# Nanobody substitutions against a polymerase beta nucleotidyltransferase domain-containing protein

Target, the polymerase beta nucleotidyltransferase domain-containing protein from Hyphomicrobiales: MDPELLIWFPRIAEWARSVPQIKEVWVFGSRARGNHRPDSDLDVAVVMADGDEGQRLGNWFALAKNWETELSMLISVRVDLDIGDADIATSVVAPALAREGICVFRRTME

Starting nanobody binder, numbered sequentially along the chain: QVKLEESGGGLVQAGGSLRLSCAASGSTFGLKNMGWFRQAPGKEREFVADINIRNGRTYYADSVKGRFTIYRDNYKNTVYLQMNSLKPEDTAVYYCNAWDLAILEDYWGQGTQVTVSS

A model of the two together, with the target as the first chain:
């Protein structure tokens, strides 16, 4: 695992815990594979909390730009954020998560 | 700095079609996403459609899926929204939006009115 990810993961997980609209956070792409350039973005996928597809997608577009900004400032590398919900992100993100995704945060129900 | 200009709005009968255009000019190199939101009087602005211009991936609100198509002109910094099978509930001001990941800024157009009569 890339040493930078070991530093970033706890910070990303703590950030995600404070955001009720987030069910899961995953890292994928070249940094997850370990074949990245030093200046590569961090590819991050968010699985949205409960709701139907329209509600989850609506919340995503209301919030994602703020989240991308907050995460990029939190870890001081550009975070390229995508929706990760399998029924929405079907062609590139879902297969990438299945192949190489690292789960950073998963919200538990009581 | 990016400037967005929408065009193509107007009045149309239910079941009809319109094509909206959004032309981006200025410092467009860092743009990641372009898309459309809409706002009807007395309602919150809602997401309509988005295209990731880096990889071509598209997303649609449930209310427009199958009827609206977002696409991009490869030779211009222009994104289109083809709106088919229009309904009175599609009546709104449609806003173009662009997101620049390199500098973490978004941009909005002035809006174009779409009115669908029954």
């Amino acid at each position: 695992m890339d040493p930078e990810l070991l530093i970033w993961f706890p910070r990303i997980a703590e950030w995600a815990r404070s955001v009720p609209q987030i069910k899961e956070v995953w890292v994928f792409g070249s940094r997850a594979r370990g074949n990245h350039r030093p200046d590569s973005d961090l590819d991050v996928a968010v699985v949205m909390a409960d709701g139907d597809e329209g509600q989850r997608l609506g919340n995503w577009f209301a919030l994602a730009k703020n989240w991308e900004t907050e995460l990029s400032m939190l870890i001081s590398v550009r975070v390229d954020l995508d929706i990760g919900d399998a029924d929405i992100a079907t062609s590139v993100v879902a297969p990438a998560l299945a192949r190489e995704g690292i789960c950073v945060f998963r919200r538990t129900m009581e | 700095q990016v400037k967005l200009e929408e065009s193509g709005g107007g009045l149309v009968q239910a079941g009809g079609s319109l094509r909206l255009s959004c032309a981006a000019s200025g410092s467009t190199f860092g743009l990641k996403n372009m898309g459309w939101f809409r706002q009807a009087p007395g309602k919150e602005r809602e997401f309509v459609a988005d295209i990731n211009i880096r990889n071509g991936r598209t997303y649609y609100a449930d209310s427009v899926k199958g009827r609206f198509t977002i696409y991009r002109d490869n030779y211009k910094n222009t994104v289109y929204l083809q709106m088919n099978s229009l309904k009175p509930e599609d009546t709104a001001v449609y806003y173009c939006n662009a997101w620049d990941l390199a500098i973490l800024e978004d941009y909005w157009g002035q809006g174009t009115q779409v009115t669908v009569s029954s």

Nothing here is measured: all structures and effects on binding are computed predictions.

## Round 1: N97E + L104Q

Problem: Is N97E + L104Q predicted to harm or help the complex?

Solution: To harm it, greatly. In the binder's CDR3, Asn97 hydrogen-bonds to target Lys65, while Leu104 rests against target Thr69, Ser72 and Arg78. The variant has no reliable placement. The added charge or the loss of leucine's nonpolar surface could be responsible, and the starting design remains the incumbent.

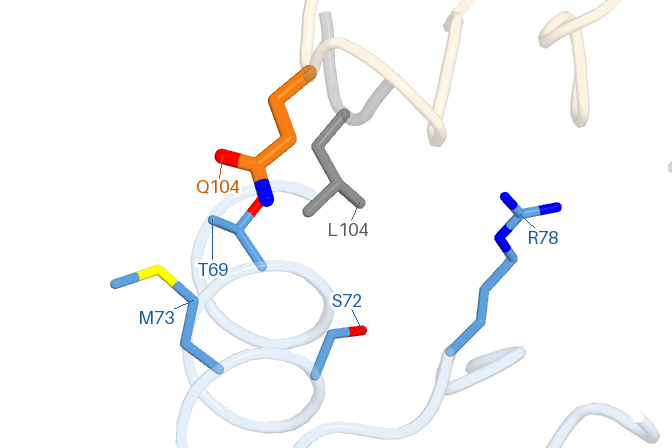
L104Q beside target Thr69, Ser72, Met73 and Arg78, with the old side chain gray, the new one orange and target residues blue. The close-ups each come from a single predicted structure, whose polar contacts are dashed; only those that persist from model to model count as bonds in the text.

## Round 2: K32V + L101H

Problem: What is the computed verdict on K32V + L101H?

Solution: Strongly detrimental. The binder's CDR1 Lys32 forms salt bridges with target Glu68 and Asp80, and its CDR3 Leu101 lies against the same acids. Valine cannot pair with them, and histidine replaces a branched chain with a polar ring. No dependable pose emerges, and the two effects cannot be separated.

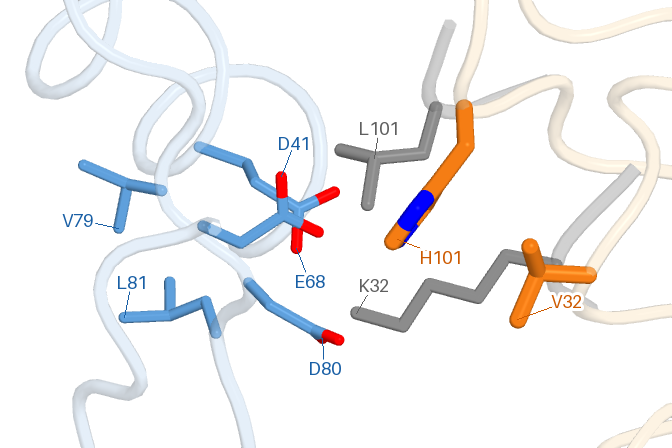
K32V + L101H overlaid on the earlier pose, with target Glu68, Asp80 and Leu81.

## Round 3: L101D

Problem: How does L101D compare with the incumbent on predicted binding?

Solution: Far behind it. Binder Leu101 touches target Glu68 and Asp80, and its backbone hydrogen-bonds to target Arg78. Aspartate would bring negative charge to an already acidic patch, so repulsion plausibly explains why the variant finds no convincing position.

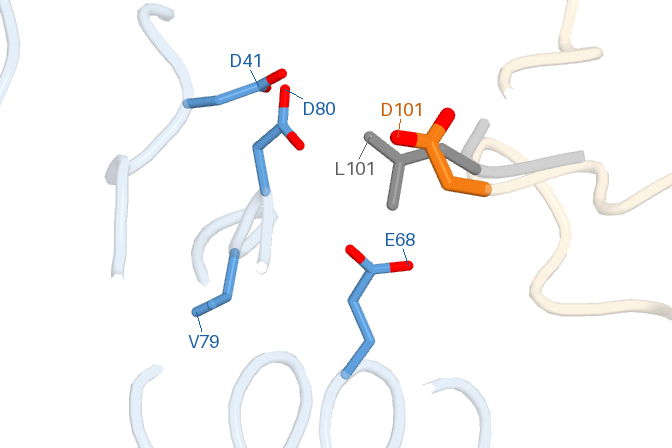
L101D overlaid on the earlier pose, with target Asp41, Glu68 and Asp80.

## Round 4: W99Y + D106R

Problem: Is W99Y + D106R expected to bind worse than the incumbent?

Solution: Yes, much worse. In the binder's CDR3, Trp99 lies along target Lys65 and hydrogen-bonds to target Glu68, while Asp106 pairs with that lysine's charge. Tyrosine offers a smaller ring, and arginine would set positive against positive. Either might leave the complex as uncertain as it becomes.

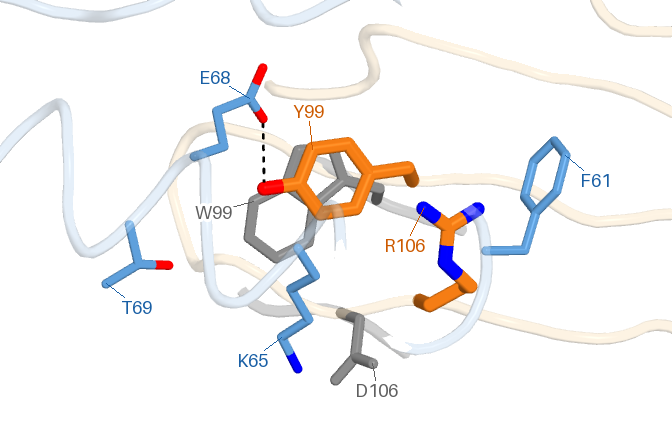
W99Y + D106R with target Phe61, Lys65, Glu68 and Thr69.

## Round 5: N52R + D106E

Problem: With N52R + D106E, does predicted binding go down?

Solution: No, it goes up. The binder's CDR2 Asn52 has no consistent partner, whereas Arg52 forms salt bridges with target Asp80 and Asp82. Binder Glu106 keeps the pairing with target Lys65 on a longer side chain.

Elsewhere, binder Tyr59 gains contact with target Leu57, binder Arg54 loses its salt bridge to target Asp41, and binder Asp62 is no longer close to the like-charged target Glu53. Better charge matching is a reasonable reading, but neither substitution earns sole credit. Both enter the new incumbent.

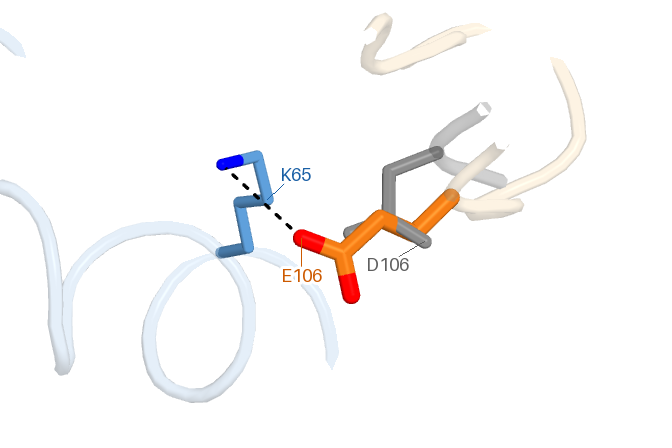
D106E beside target Lys65.

## Round 6: L101R

Problem: Is it true that L101R would impair recognition in the model?

Solution: Not true; recognition stays about steady. Binder Arg101 still lies against target Glu68 and Asp80, adding salt bridges to target Asp41 and Asp80 and a hydrogen bond to the target Val79 backbone. It gives up leucine's contacts with target Arg78, which may offset those gains. The incumbent keeps Leu101.

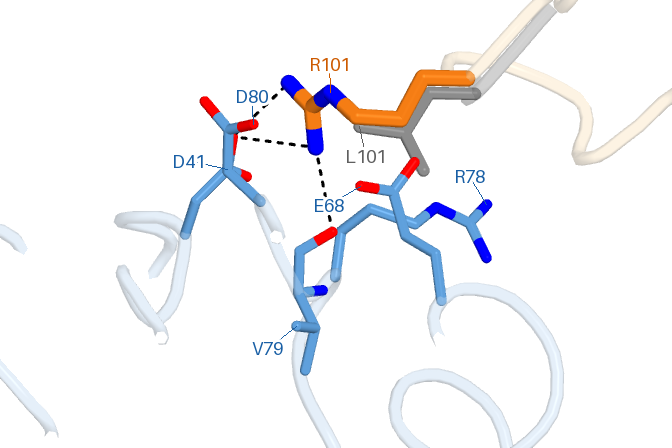
L101R among target Asp41, Glu68, Arg78, Val79 and Asp80.

## Round 7: W99Q

Problem: Should W99Q be expected to harm or help the complex?

Solution: To harm it severely, leaving no trustworthy pose. Binder Trp99 covers target Lys65 and hydrogen-bonds to target Glu68. Glutamine can also donate a hydrogen bond but lacks the broad indole face, which suggests that the ring's size and shape matter.

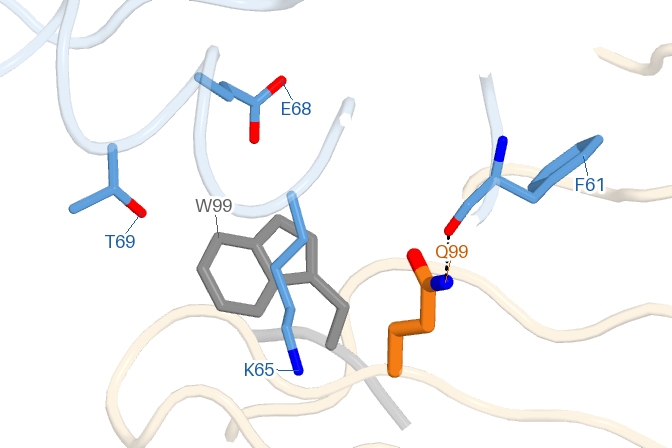
W99Q near target Phe61, Lys65, Glu68 and Thr69.

## Round 8: N97G + L101P

Problem: What verdict does the prediction give N97G + L101P?

Solution: Heavily detrimental, with the binding position unresolved. Glycine removes the binder side chain that hydrogen-bonds to target Lys65. Proline constrains the binder's CDR3 where its backbone bonds to target Arg78, and lacks leucine's reach toward target Glu68 and Asp80. Either could unsettle the loop.

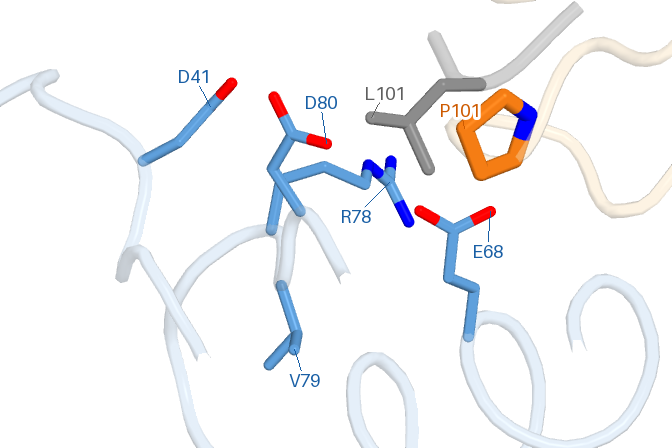
L101P overlaid on the earlier pose, with target Glu68, Arg78 and Asp80.

## Round 9: Y59F

Problem: Where does Y59F stand against the incumbent on modelled binding?

Solution: Ahead of it. The binder's CDR2 Tyr59 sits among target Leu57, Phe61, Ile83 and Ile88, and Phe59 keeps all these neighbors. Removing the hydroxyl probably suits so hydrophobic a site, since burying a polar group without a partner is costly.

Binder Phe47 also gains contact with target Leu57. On the other hand, binder Arg57 loses its contacts with target Ile88 and Thr90, and binder Asp62 again approaches target Glu53. Y59F joins N52R + D106E in the incumbent.

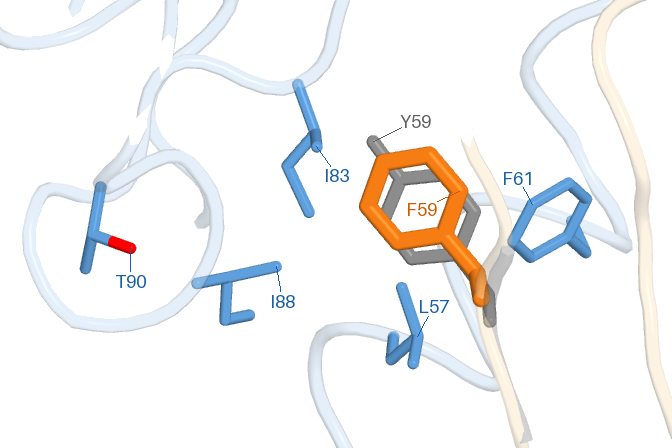
Y59F among target Leu57, Phe61, Ile83, Ile88 and Thr90.

## Round 10: N33Q + L104H

Problem: Is N33Q + L104H a worse predicted binder than the incumbent?

Solution: Yes, it is worse. The binder's CDR1 Asn33 only grazes target Lys65, and Gln33 merely brushes that residue and target Phe61. Binder His104 stays against target Thr69 but trades leucine's packing with target Ser72 and Arg78 for a hydrogen bond to Ser72. That trade may be the cost, though it is not tested alone.

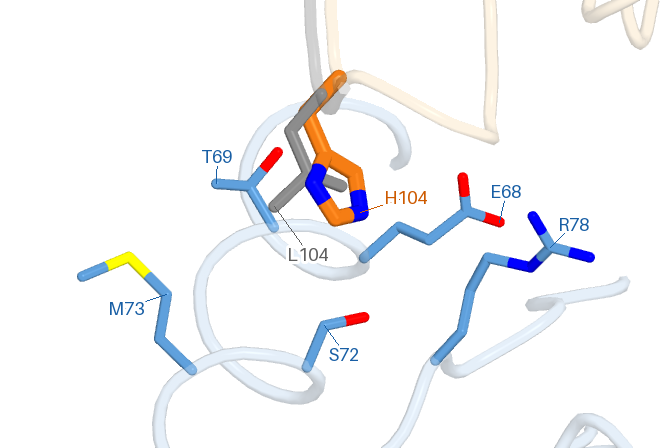
L104H beside target Thr69, Ser72 and Arg78.

## Round 11: L101N + E106R

Problem: Does introducing L101N + E106R lower computed binding?

Solution: Yes, it drops sharply, and no credible arrangement is found. Asparagine offers less nonpolar surface than binder Leu101 presents to target Glu68, Arg78 and Asp80. Arginine replaces binder Glu106, the salt-bridge partner of target Lys65, with a like charge. Repulsion would fit round 4 too, but both rounds include another substitution.

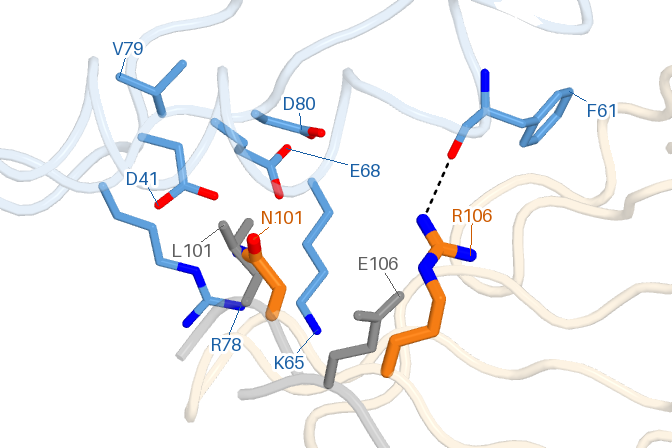
L101N + E106R with target Lys65, Glu68, Arg78 and Asp80.

## Round 12: L101R + E106D

Problem: True or false: L101R + E106D is predicted to impair recognition?

Solution: True, and by a wide margin. Binder Arg101 forms salt bridges with target Asp41 and Asp80 while losing leucine's hold on target Arg78, and binder Asp106 still pairs with target Lys65. These contacts do not explain so large a fall. Since L101R is neutral on the earlier incumbent, suspicion falls on the shorter acid or the combination.

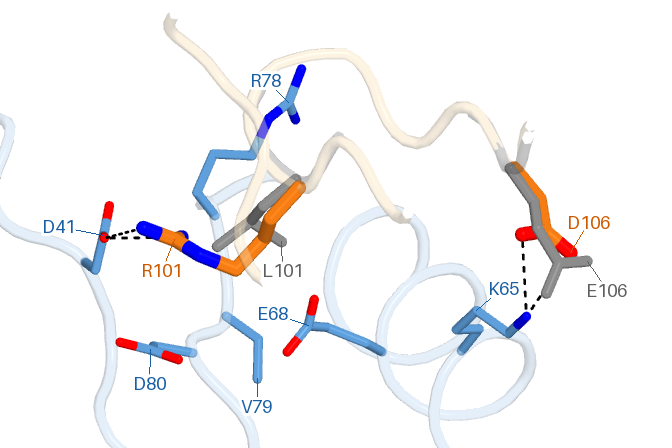
L101R + E106D with target Asp41, Lys65, Glu68, Arg78 and Asp80.

## Round 13: D50W + R52Y

Problem: In the model, is D50W + R52Y harmful or helpful?

Solution: Very harmful; the binder's placement becomes uncertain. In its CDR2, Asp50 touches target Phe61 and Arg52 pairs with target Asp80. Tryptophan may be too bulky for the first site, and tyrosine cannot supply the positive charge at the second. Their shares of the loss are unknown.

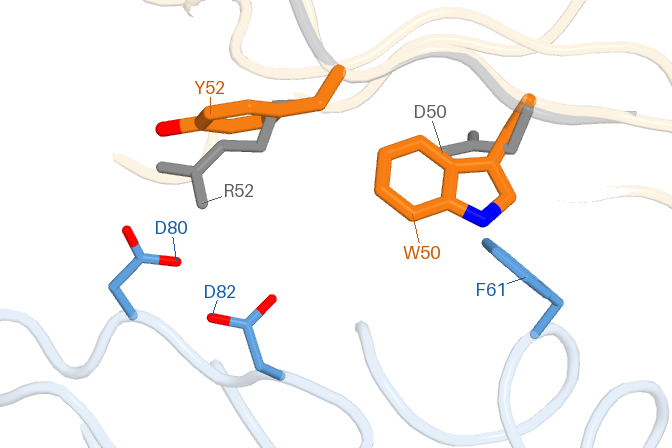
D50W + R52Y overlaid on the earlier pose, with target Phe61, Asp80 and Asp82.

## Round 14: N97G + L104M

Problem: What is the modelled verdict on N97G + L104M?

Solution: Strongly detrimental, without a well-defined complex. Methionine preserves the nonpolar character of binder Leu104, though not its branched fit against target Thr69, Ser72 and Arg78. Glycine removes binder Asn97's hydrogen bond to target Lys65. N97G also appears in round 8, making it a suspect without isolating it.

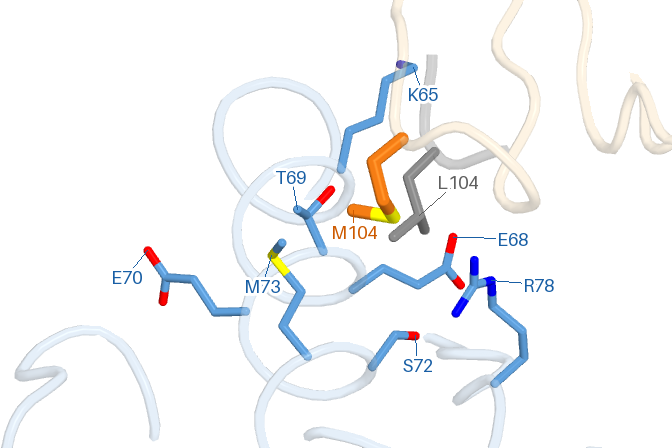
L104M overlaid on the earlier pose, with target Thr69, Ser72, Met73 and Arg78.

## Round 15: L101R

Problem: How does L101R stack up on predicted binding against the incumbent that now carries Phe59?

Solution: Roughly level. Binder Arg101 pairs with target Asp41, lies against target Glu68 and Asp80, and hydrogen-bonds to the target Val79 backbone. The backbone bond to target Arg78 survives, but the packing against it does not. Leu101 stays. This result points to E106D, at least alongside Arg101, as the liability in round 12.

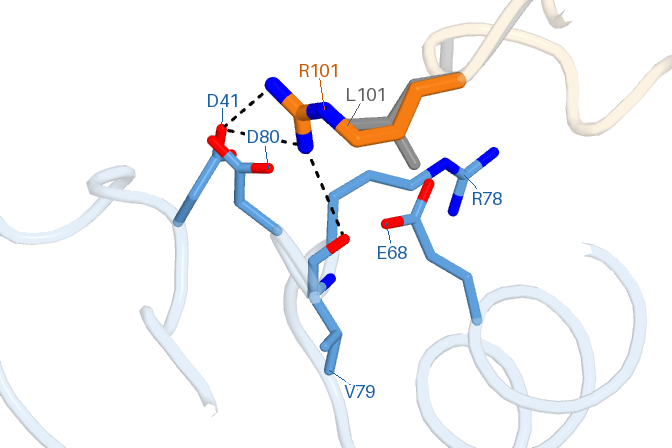
L101R with target Asp41, Glu68, Arg78, Val79 and Asp80.

## Round 16: D50G + L104T

Problem: Is D50G + L104T computed to bind worse than the incumbent?

Solution: Yes, far worse, with no pose to rely on. Glycine removes the side chain that binder Asp50 sets against target Phe61, and threonine is shorter and more polar than binder Leu104, which spans target Thr69, Ser72 and Arg78. Gaps at either site could account for the loss.

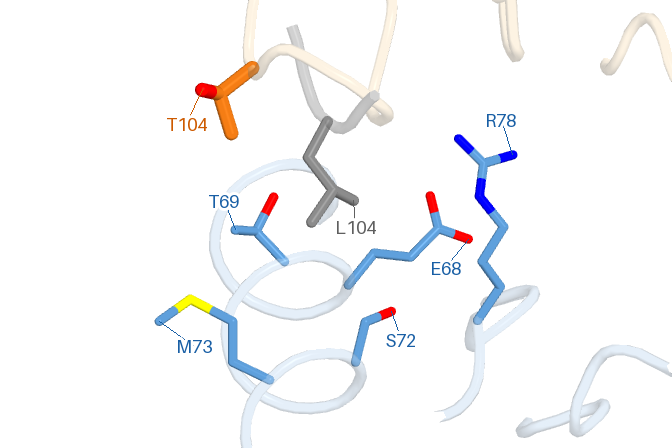
L104T near target Thr69, Ser72, Met73 and Arg78.

## Round 17: R52N + W99F

Problem: If R52N + W99F is introduced, does expected binding fall?

Solution: Yes, steeply, and the model cannot settle on a complex. Asparagine gives up binder Arg52's salt bridge to target Asp80. Phenylalanine remains aromatic but lacks the ring nitrogen that lets binder Trp99 hydrogen-bond to target Glu68. Both losses may contribute.

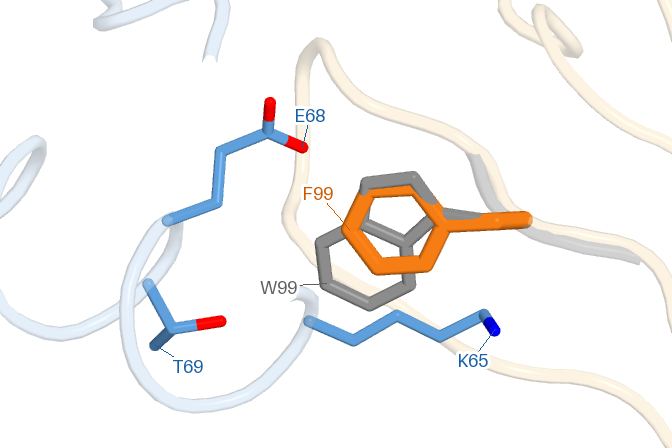
W99F overlaid on the earlier pose, with target Lys65, Glu68 and Thr69.

## Round 18: R52N + E106D

Problem: Is it true that R52N + E106D would impair predicted recognition?

Solution: True, and severely. Undoing round 5 removes binder Arg52's pairing with target Asp80 and shortens the acid facing target Lys65. The pose becomes unreliable, although the starting design has a defined interface with these same residues and differs only by Tyr59. The contacts leave this unexplained; the benefit of Phe59 may depend on the earlier substitutions.

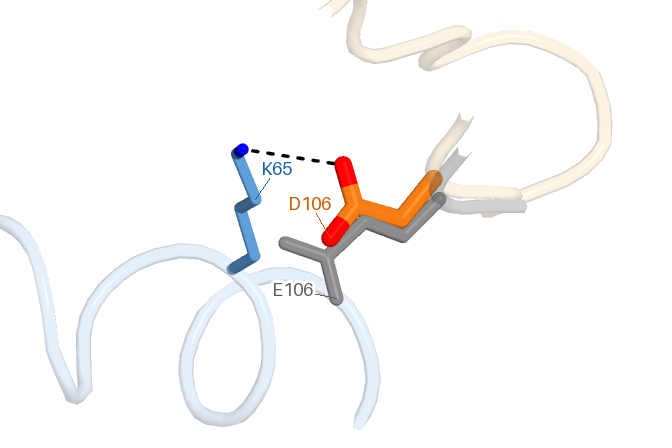
E106D next to target Lys65.

## What the predictions favor

The best design carries N52R + Y59F + D106E, with a confidently modelled interface and far better predicted binding than the start.

Final sequence: QVKLEESGGGLVQAGGSLRLSCAASGSTFGLKNMGWFRQAPGKEREFVADIRIRNGRTFYADSVKGRFTIYRDNYKNTVYLQMNSLKPEDTAVYYCNAWDLAILEEYWGQGTQVTVSS

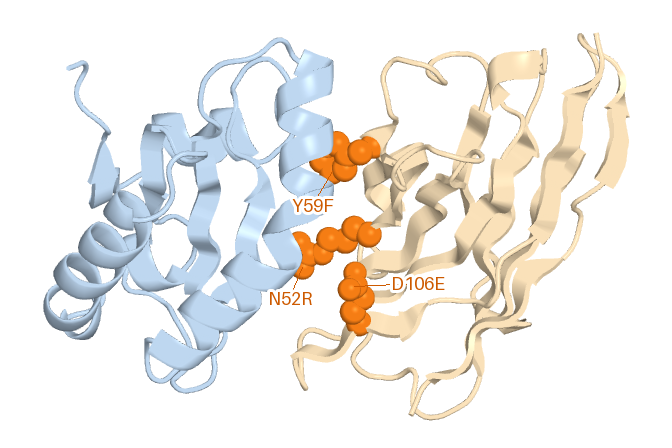
The whole final complex, with the target pale blue, the binder pale orange and side chains that differ from the start as orange spheres.

At the target's hydrophobic patch of Leu57, Phe61, Ile83 and Ile88, the predictions favor phenylalanine over tyrosine at binder position 59, with binder Phe47 and Asp50 also against Phe61. The target's acidic Glu68, Asp80 and Asp82 are met by positive side chains, supplied by binder Lys32, Arg52 and Arg57. Binder position 101 takes leucine or, with no predicted gain, arginine.

Around target Lys65, the favored binder residues are Asn97 for a hydrogen bond, Trp99 for a broad ring that also bonds to target Glu68, and Glu106 for a long acidic side chain. Leucine remains the preferred choice at binder position 104, against target Thr69, Ser72 and Arg78.

The clearest things to avoid in the binder are aspartate at 101 and glutamine at 99, each very costly alone in the predictions. Arginine or a return to aspartate at 106, and replacements of Lys32, Asp50, Arg52, Asn97 or Leu104, also look unfavorable, though that evidence comes only from paired substitutions.